# Fitting a helical minibinder to a Geoalkalibacter cupin

The chemical problem here is to cover hydrophobic side chains on β-strands while accommodating the carboxylates and exposed backbone around them. The target is a cupin domain-containing protein from Geoalkalibacter, and the binder has 87 residues.

Target: MAQPYKISAKKVVAQTDDLRVSEMTLAVGEEIPWHMHSLVSDTFYCLEGAARLQTREAPEGRLYRPGDSATLPPGEPHRVSNAGQGVCRVLLIQGIGHYDFLATEPPLTDNEEKPPTDHRRNDP

Starting binder: GEIDFSEAPDDPEEFARWLRRRGISFDEFLRRLLPDEAERRRFRRRFRRSKRKLRAVGREYGLSNRFLANLLQLASNTAMRRIARRR

Modelled complex:
């Protein structure tokens, strides 16, 4: 299945009747743009480097370092980007189902102008 | 029954609360969802194979057993909810 974005590498490392596990490598500057899935959950697990995961509730994103993970239910818009100075490797664990990639717009703030952003992470 | 099993949440902690609130065990939930014993056995074997593959992934990538158990439970809950919605 052709993926709707370009990153340095993606390979399926395990698949069962219930789960598909992929390893993804994002070079500096690479991202999986804002999207959601209609039927499957995504679980991201950071293996190397740093990933930023943005959601509607956290549009500035939360930083994920090796060992950190997050699960996103179907219908949750999200963006995953390399937040580090070297390669970022993550596992993507998905349920089995119809796989789609529904592009979404970034969430808007209450005002149209976005304030200057300092990337902040490590909230509890 | 009167329980709409298609409303069962996928999240493992939420699912456990959902069952407790309704006074049913997981085994009772599965028996009602899949009344045929052979179908239940096939369902359990399916997740046994997935568990084995996830353990191999966990060894390769250094994933904790807690994380793996949560992934498997999430997948199982999703599969059961989908079965419930089709009946």
């Amino acid at each position: 299945m052709a993926q709707p974005y370009k990153i340095s590498a993606k390979k399926v490392v395990a698949q069962t009747d219930d789960l598909r596990v992929s390893e993804m490598t994002l070079a500096v500057g690479e991202e999986i743009p804002w999207h959601m899935h209609s039927l499957v959950s995504d679980t991201f697990y950071c293996l190397e480097g740093a990933a930023r995961l943005q959601t509607r509730e956290a549009p500035e994103g939360r930083l994920y370092r090796p060992g950190d993970s997050a699960t996103l239910p179907p219908g949750e818009p999200h963006r995953v980007s390399n937040a580090g100075q070297g390669v970022c490797r993550v596992l993507l664990i998905q349920g089995i189902g119809h796989y789609d990639f529904l592009a979404t717009e970034p969430p808007l703030t209450d005002n149209e102008e976005k304030p200057p952003t300092d990337h902040r992470r490590n909230d509890p | 029954g009167e329980i709409d099993f298609s409303e069962a949440p996928d999240d493992p902690e939420e699912f456990a609360r959902w069952l407790r609130r309704r006074g049913i065990s997981f085994d009772e939930f599965l028996r009602r969802l899949l009344p045929d014993e052979a179908e239940r056995r096939r369902f359990r074997r399916r997740f046994r194979r997935s568990k084995r593959k996830l353990r191999a992934v966990g060894r390769e990538y250094g994933l904790s057993n807690r994380f793996l158990a949560n992934l498997l439970q999430l997948a199982s809950n999703t599969a059961m909810r989908r079965i419930a919605r089709r009946r």

Nothing here is measured in a lab: structures and outcomes alike are computed. Substitutions are always in the binder, and the running best begins as the starting sequence.

## Mutant 1: Y61R, F67N, L74M

Y61 covers target V13, L47 and L91 and hydrogen-bonds to E23. F67 lies on target T43, Y45, S69 and I93, while L74 grazes the surface.

If you make these substitutions, predicted binding goes down sharply. The binder docks differently, with R61 pairing with target E23 and E48 but approaching R89. Replacing two aromatics with polar groups probably sacrifices hydrophobic burial.

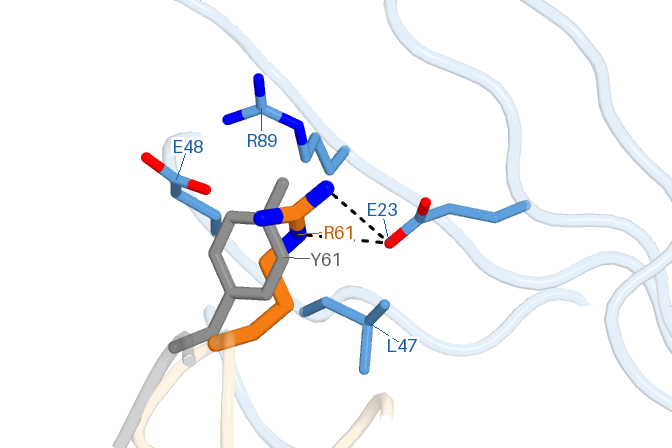
Y61R near target E23, L47, E48 and R89, with the old side chain gray, the new orange and target residues blue. These views use one predicted model apiece and draw its polar contacts as dashes; the text counts only contacts that most of the models share.

## Mutant 2: F67L, L71R, A75Y, R82Q

Along helix 4, F67 and L71 share target T43 and I93, A75 touches L19, and R82 hydrogen-bonds to the L39 and I96 backbone.

Binding-wise, this mutant is predicted to be essentially unchanged. In a shifted pose, L67 keeps target Y45 and S69, R71 finds backbone hydrogen bonds, and Y75 bonds to target D18. Gains and losses may cancel.

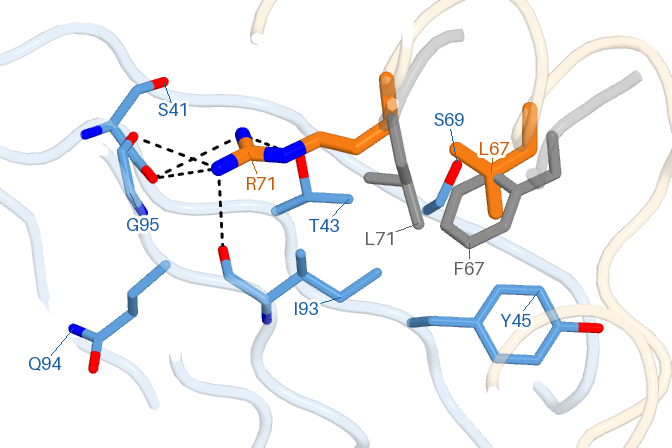
L71R and F67L near target S41, T43, Y45, S69 and I93.

## Mutant 3: S50G, K53L, F67Y, A75K

S50 hydrogen-bonds to target T16 and D18, K53 rests on T16, F67 covers the Y45 patch, and A75 meets L19.

One would expect this mutant to bind more weakly than the running best. K75 gains a salt bridge to target D18, but G50 loses the hydrogen bonds and Y67 has no stable contact, which plausibly costs more.

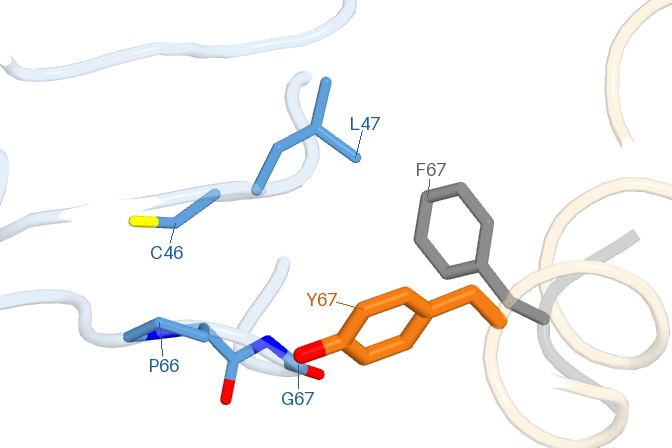
F67Y near target C46, L47, P66 and G67.

## Mutant 4: V57F, Y61G, R82W

V57 skims target A14 and V21, Y61 bonds to E23, and R82 holds the L39 and I96 backbone.

Once these substitutions are made, the modelled interaction is badly undermined. No reliable pose emerges. Removing the Y61 ring is one suspect, though either added aromatic could also interfere.

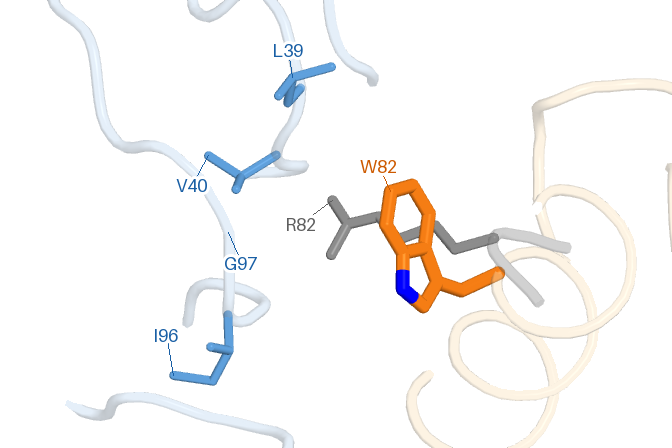
R82W near target L39, V40, I96 and G97.

## Mutant 5: R46K, Y61S, R82M

R46 forms a salt bridge with target D18, while Y61 and R82 hydrogen-bond to E23 and loop backbone respectively.

Make these three and predicted binding drops steeply, leaving the docking uncertain. Serine is probably too short to replace tyrosine, and methionine's side chain cannot donate hydrogen bonds.

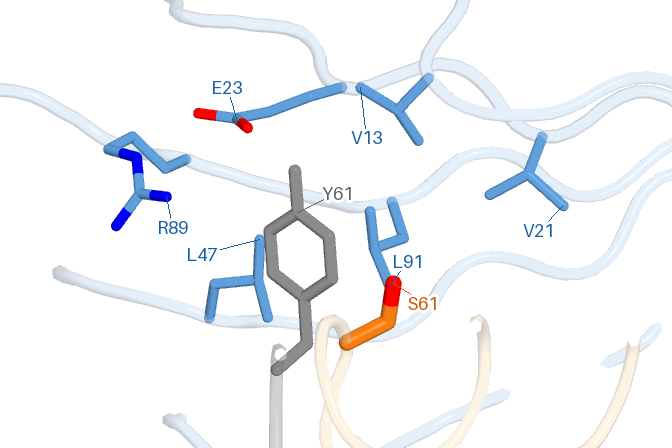
Y61S near target V13, V21, E23, L47, R89 and L91.

## Mutant 6: R32Q, F47Q, S50D

R32 has no lasting contact, F47 leans on target D18, and S50 bonds to T16 and D18.

Predicted binding is about unchanged. D50 bonds to the backbone of target D17, perhaps offsetting its proximity to that acidic loop. The F47 ring appears dispensable.

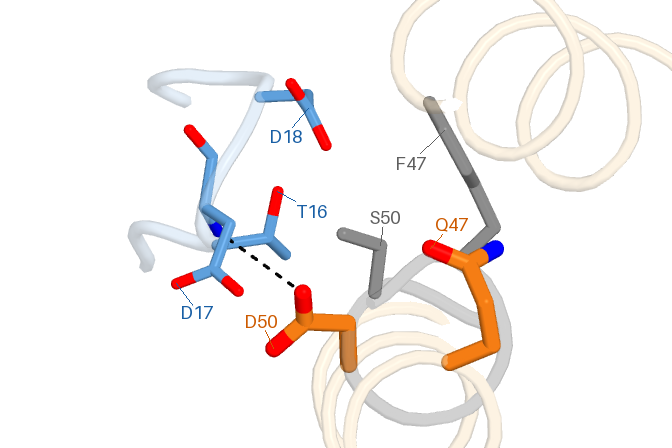
S50D and F47Q near target T16, D17 and D18.

## Mutant 7: R46Y, S50Q, V57Y, R82E

R46 and S50 engage target D18, V57 brushes V21, and R82 bonds to loop backbone.

Expect this mutant to bind far more weakly. Without a dependable pose the cause is unclear, although extra bulk on helix 3 and a carboxylate facing backbone carbonyls are both plausible.

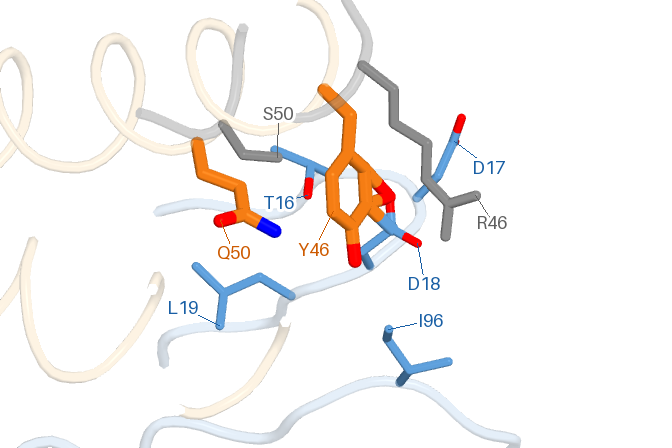
S50Q and R46Y near target T16, D17, D18, L19 and I96.

## Mutant 8: F47P

F47, in helix 3, touches only target D18.

With proline there, the computed interaction is severely undermined and the binder finds no convincing placement. Since mutant 6 tolerates glutamine, helix disruption is likelier than a missed ring: proline lacks the backbone NH.

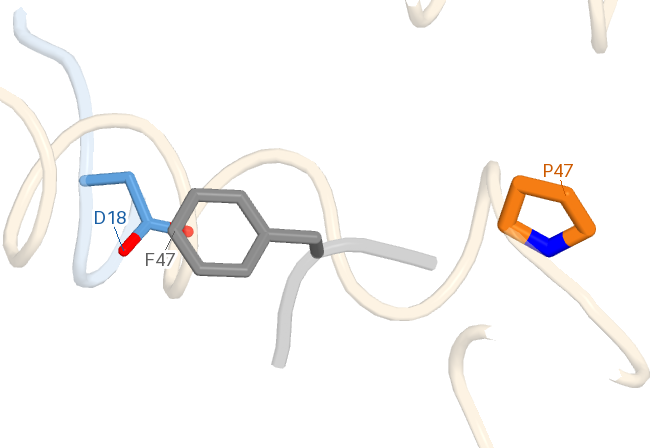
F47P near target D18.

## Mutant 9: R46F, S50Q, Y61F, F67I

R46 and S50 contact the target's D17/D18 loop, while Y61 and F67 cover its strands.

If you make all four, predicted binding falls a long way, with no trustworthy pose. F61 lacks the hydroxyl for target E23, but this combination cannot isolate that loss.

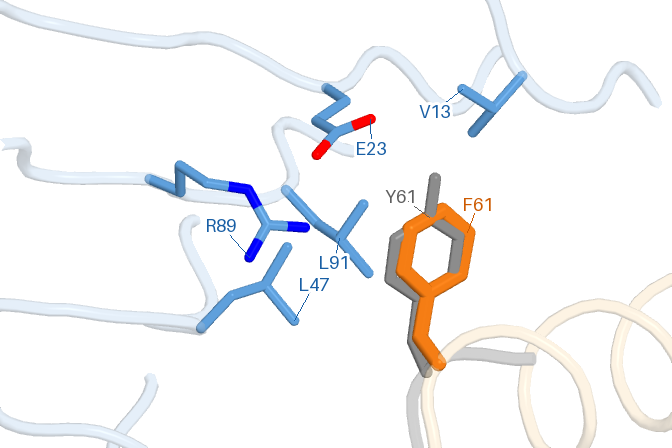
Y61F near target V13, E23, L47, R89 and L91.

## Mutant 10: R46Y, F47A, L63Y

R46 and F47 meet target D18. L63, in a loop, sits against target Y45 and L91.

Binding-wise, the mutant is heavily impaired in the prediction, and its placement is unresolved. Tyrosine may be too bulky at 46 or 63.

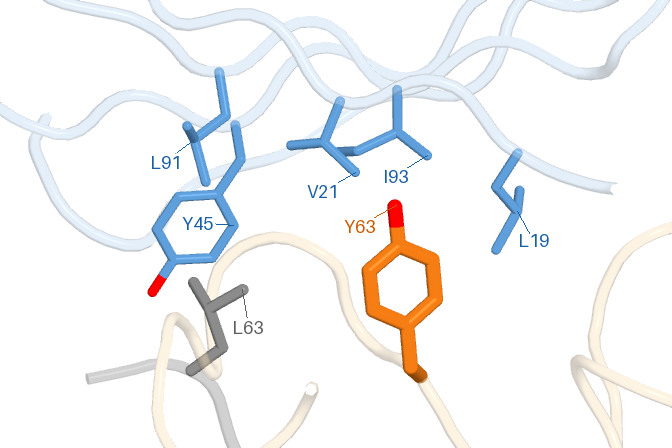
L63Y near target L19, V21, Y45, L91 and I93.

## Mutant 11: F47Y, S50T, Y61H, R82W

F47 and S50 touch target D18, Y61 spans V13, E23, L47 and L91, and R82 bonds to loop backbone.

One would expect much weaker binding than the running best. In a shifted pose, H61 still bonds to target E23 but loses the hydrophobic contacts, suggesting that the bond alone is insufficient. W82 packs against the target's I96 loop without hydrogen bonding.

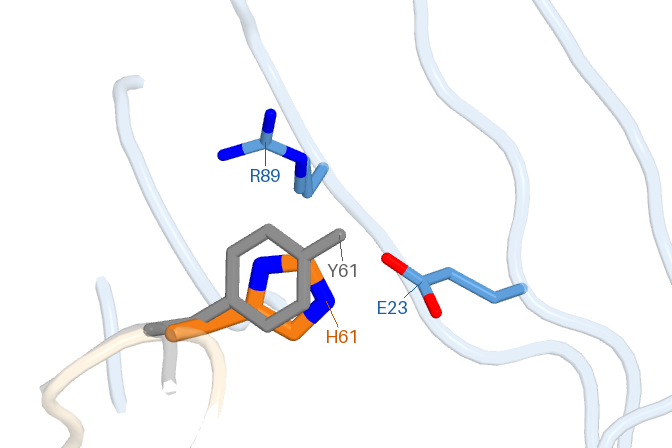
Y61H near target E23 and R89.

## Mutant 12: A8V

A8 sits in a loop with no persistent target contact.

Once A8V is made, the predicted interaction is roughly preserved. V8 also stays clear. Some helix 3 contacts change anyway, so small rearrangements deserve cautious reading.

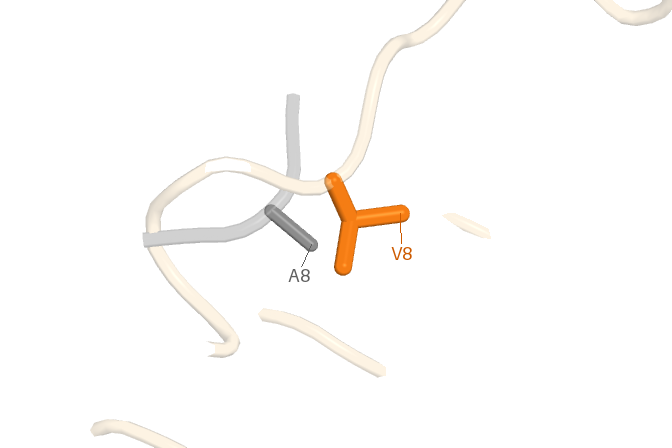
A8V, with no target residue close enough to draw.

## Mutant 13: R46I, F47I, L63V

R46 pairs with target D18, F47 leans on it, and L63 touches Y45 and L91.

Make these and predicted binding stays about level. The pose shifts, I46 packs against target D18, and V63 retains Y45. Apparently the salt bridge is not essential. The starting design remains the running best.

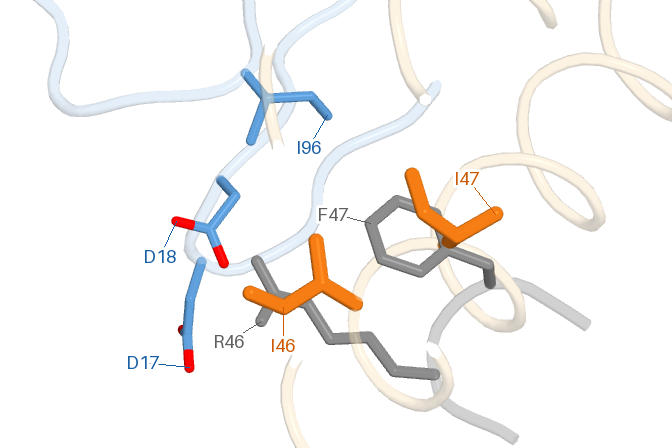
R46I and F47I near target D17, D18 and I96.

## Mutant 14: S50T, E60R, F67L, L74N

S50 bonds to target T16 and D18, and F67 covers the Y45 patch. E60 and L74 make little or no contact.

Predicted binding is improved, making this the running best. In a shifted pose, T50 bonds to target T16 and packs on L19, as suits a side chain with both hydroxyl and methyl. L67 keeps target Y45 and S69, R60 reaches V13 despite nearby K11, and N74 hardly touches. Credit cannot be assigned, especially as S50T and F67L also appear in mutants 11 and 2 respectively.

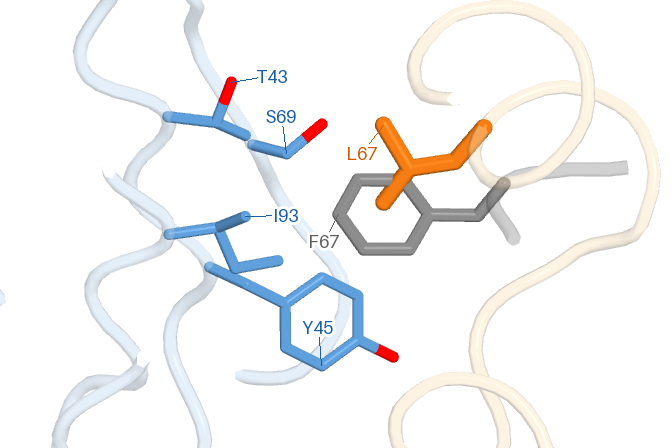
F67L near target T43, Y45, S69 and I93.

## Mutant 15: R82N

In the running best, R82 packs on target L39 and bonds to the L39 and I96 backbone.

One would expect this mutant to bind more tightly, and it is carried forward. N82 keeps those contacts, binder P12 gains target P73 and P74, and T50 bonds to target D18. The shorter amide may let the binder settle closer with less flexibility to lose.

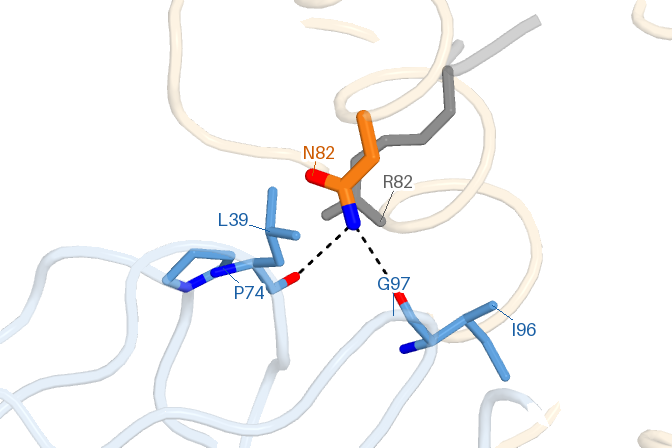
R82N near target L39, P74, I96 and G97.

## Mutant 16: F47V, R49E, L54I

F47 now only grazes target I96, R49 has no stable contact, and L54 rests on L19.

Once these are made, the modelled interaction is strengthened. I54 keeps target L19, while V47 and E49 barely participate. Binder D10 and D11 reach target L39 and P73/P74 respectively, but the substituted residues' own contacts do not explain the gain.

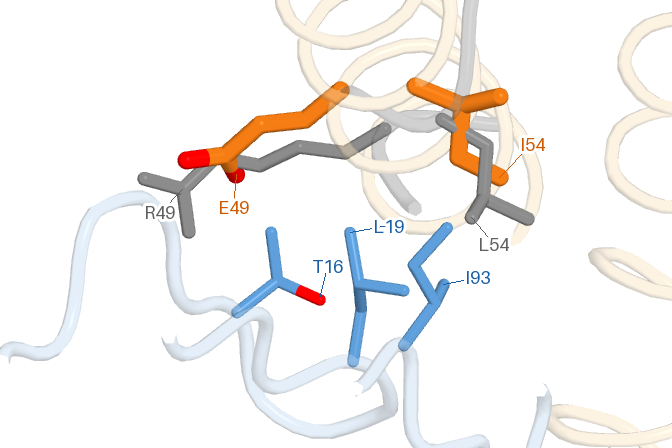
L54I and R49E near target T16, L19 and I93.

## What this target wants

Mutant 16 is the overall best, predicted to bind far better than the start. It carries F47V, R49E, S50T, L54I, E60R, F67L, L74N and R82N.

Final binder: GEIDFSEAPDDPEEFARWLRRRGISFDEFLRRLLPDEAERRRFRRRVRETKRKIRAVGRRYGLSNRLLANLLQNASNTAMRNIARRR

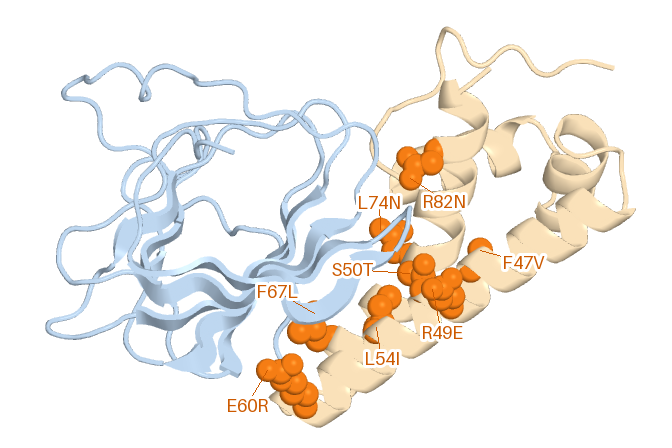
The final complex, target pale blue and binder pale orange, with substituted side chains as orange spheres.

The predictions favor aliphatic side chains over the strands: binder I54 on target L19, V57 on V21, L63 and L67 on Y45, and L71 on I93, though arginine is tolerated at 71 in one combination. They also favor keeping Y61, which packs on target L47 and L91 while bonding to E23. Every mutant replacing it scores far worse, although none changes it alone.

At the edges, the predictions favor compact hydrogen-bonding groups: binder T50 for target T16, and N82, the only isolated gain, for target D18 and the I96 backbone. Avoid proline at binder position 47, and be wary of aromatics at 46, 57, 63 and 82, which appear only in combinations predicted to bind much more weakly.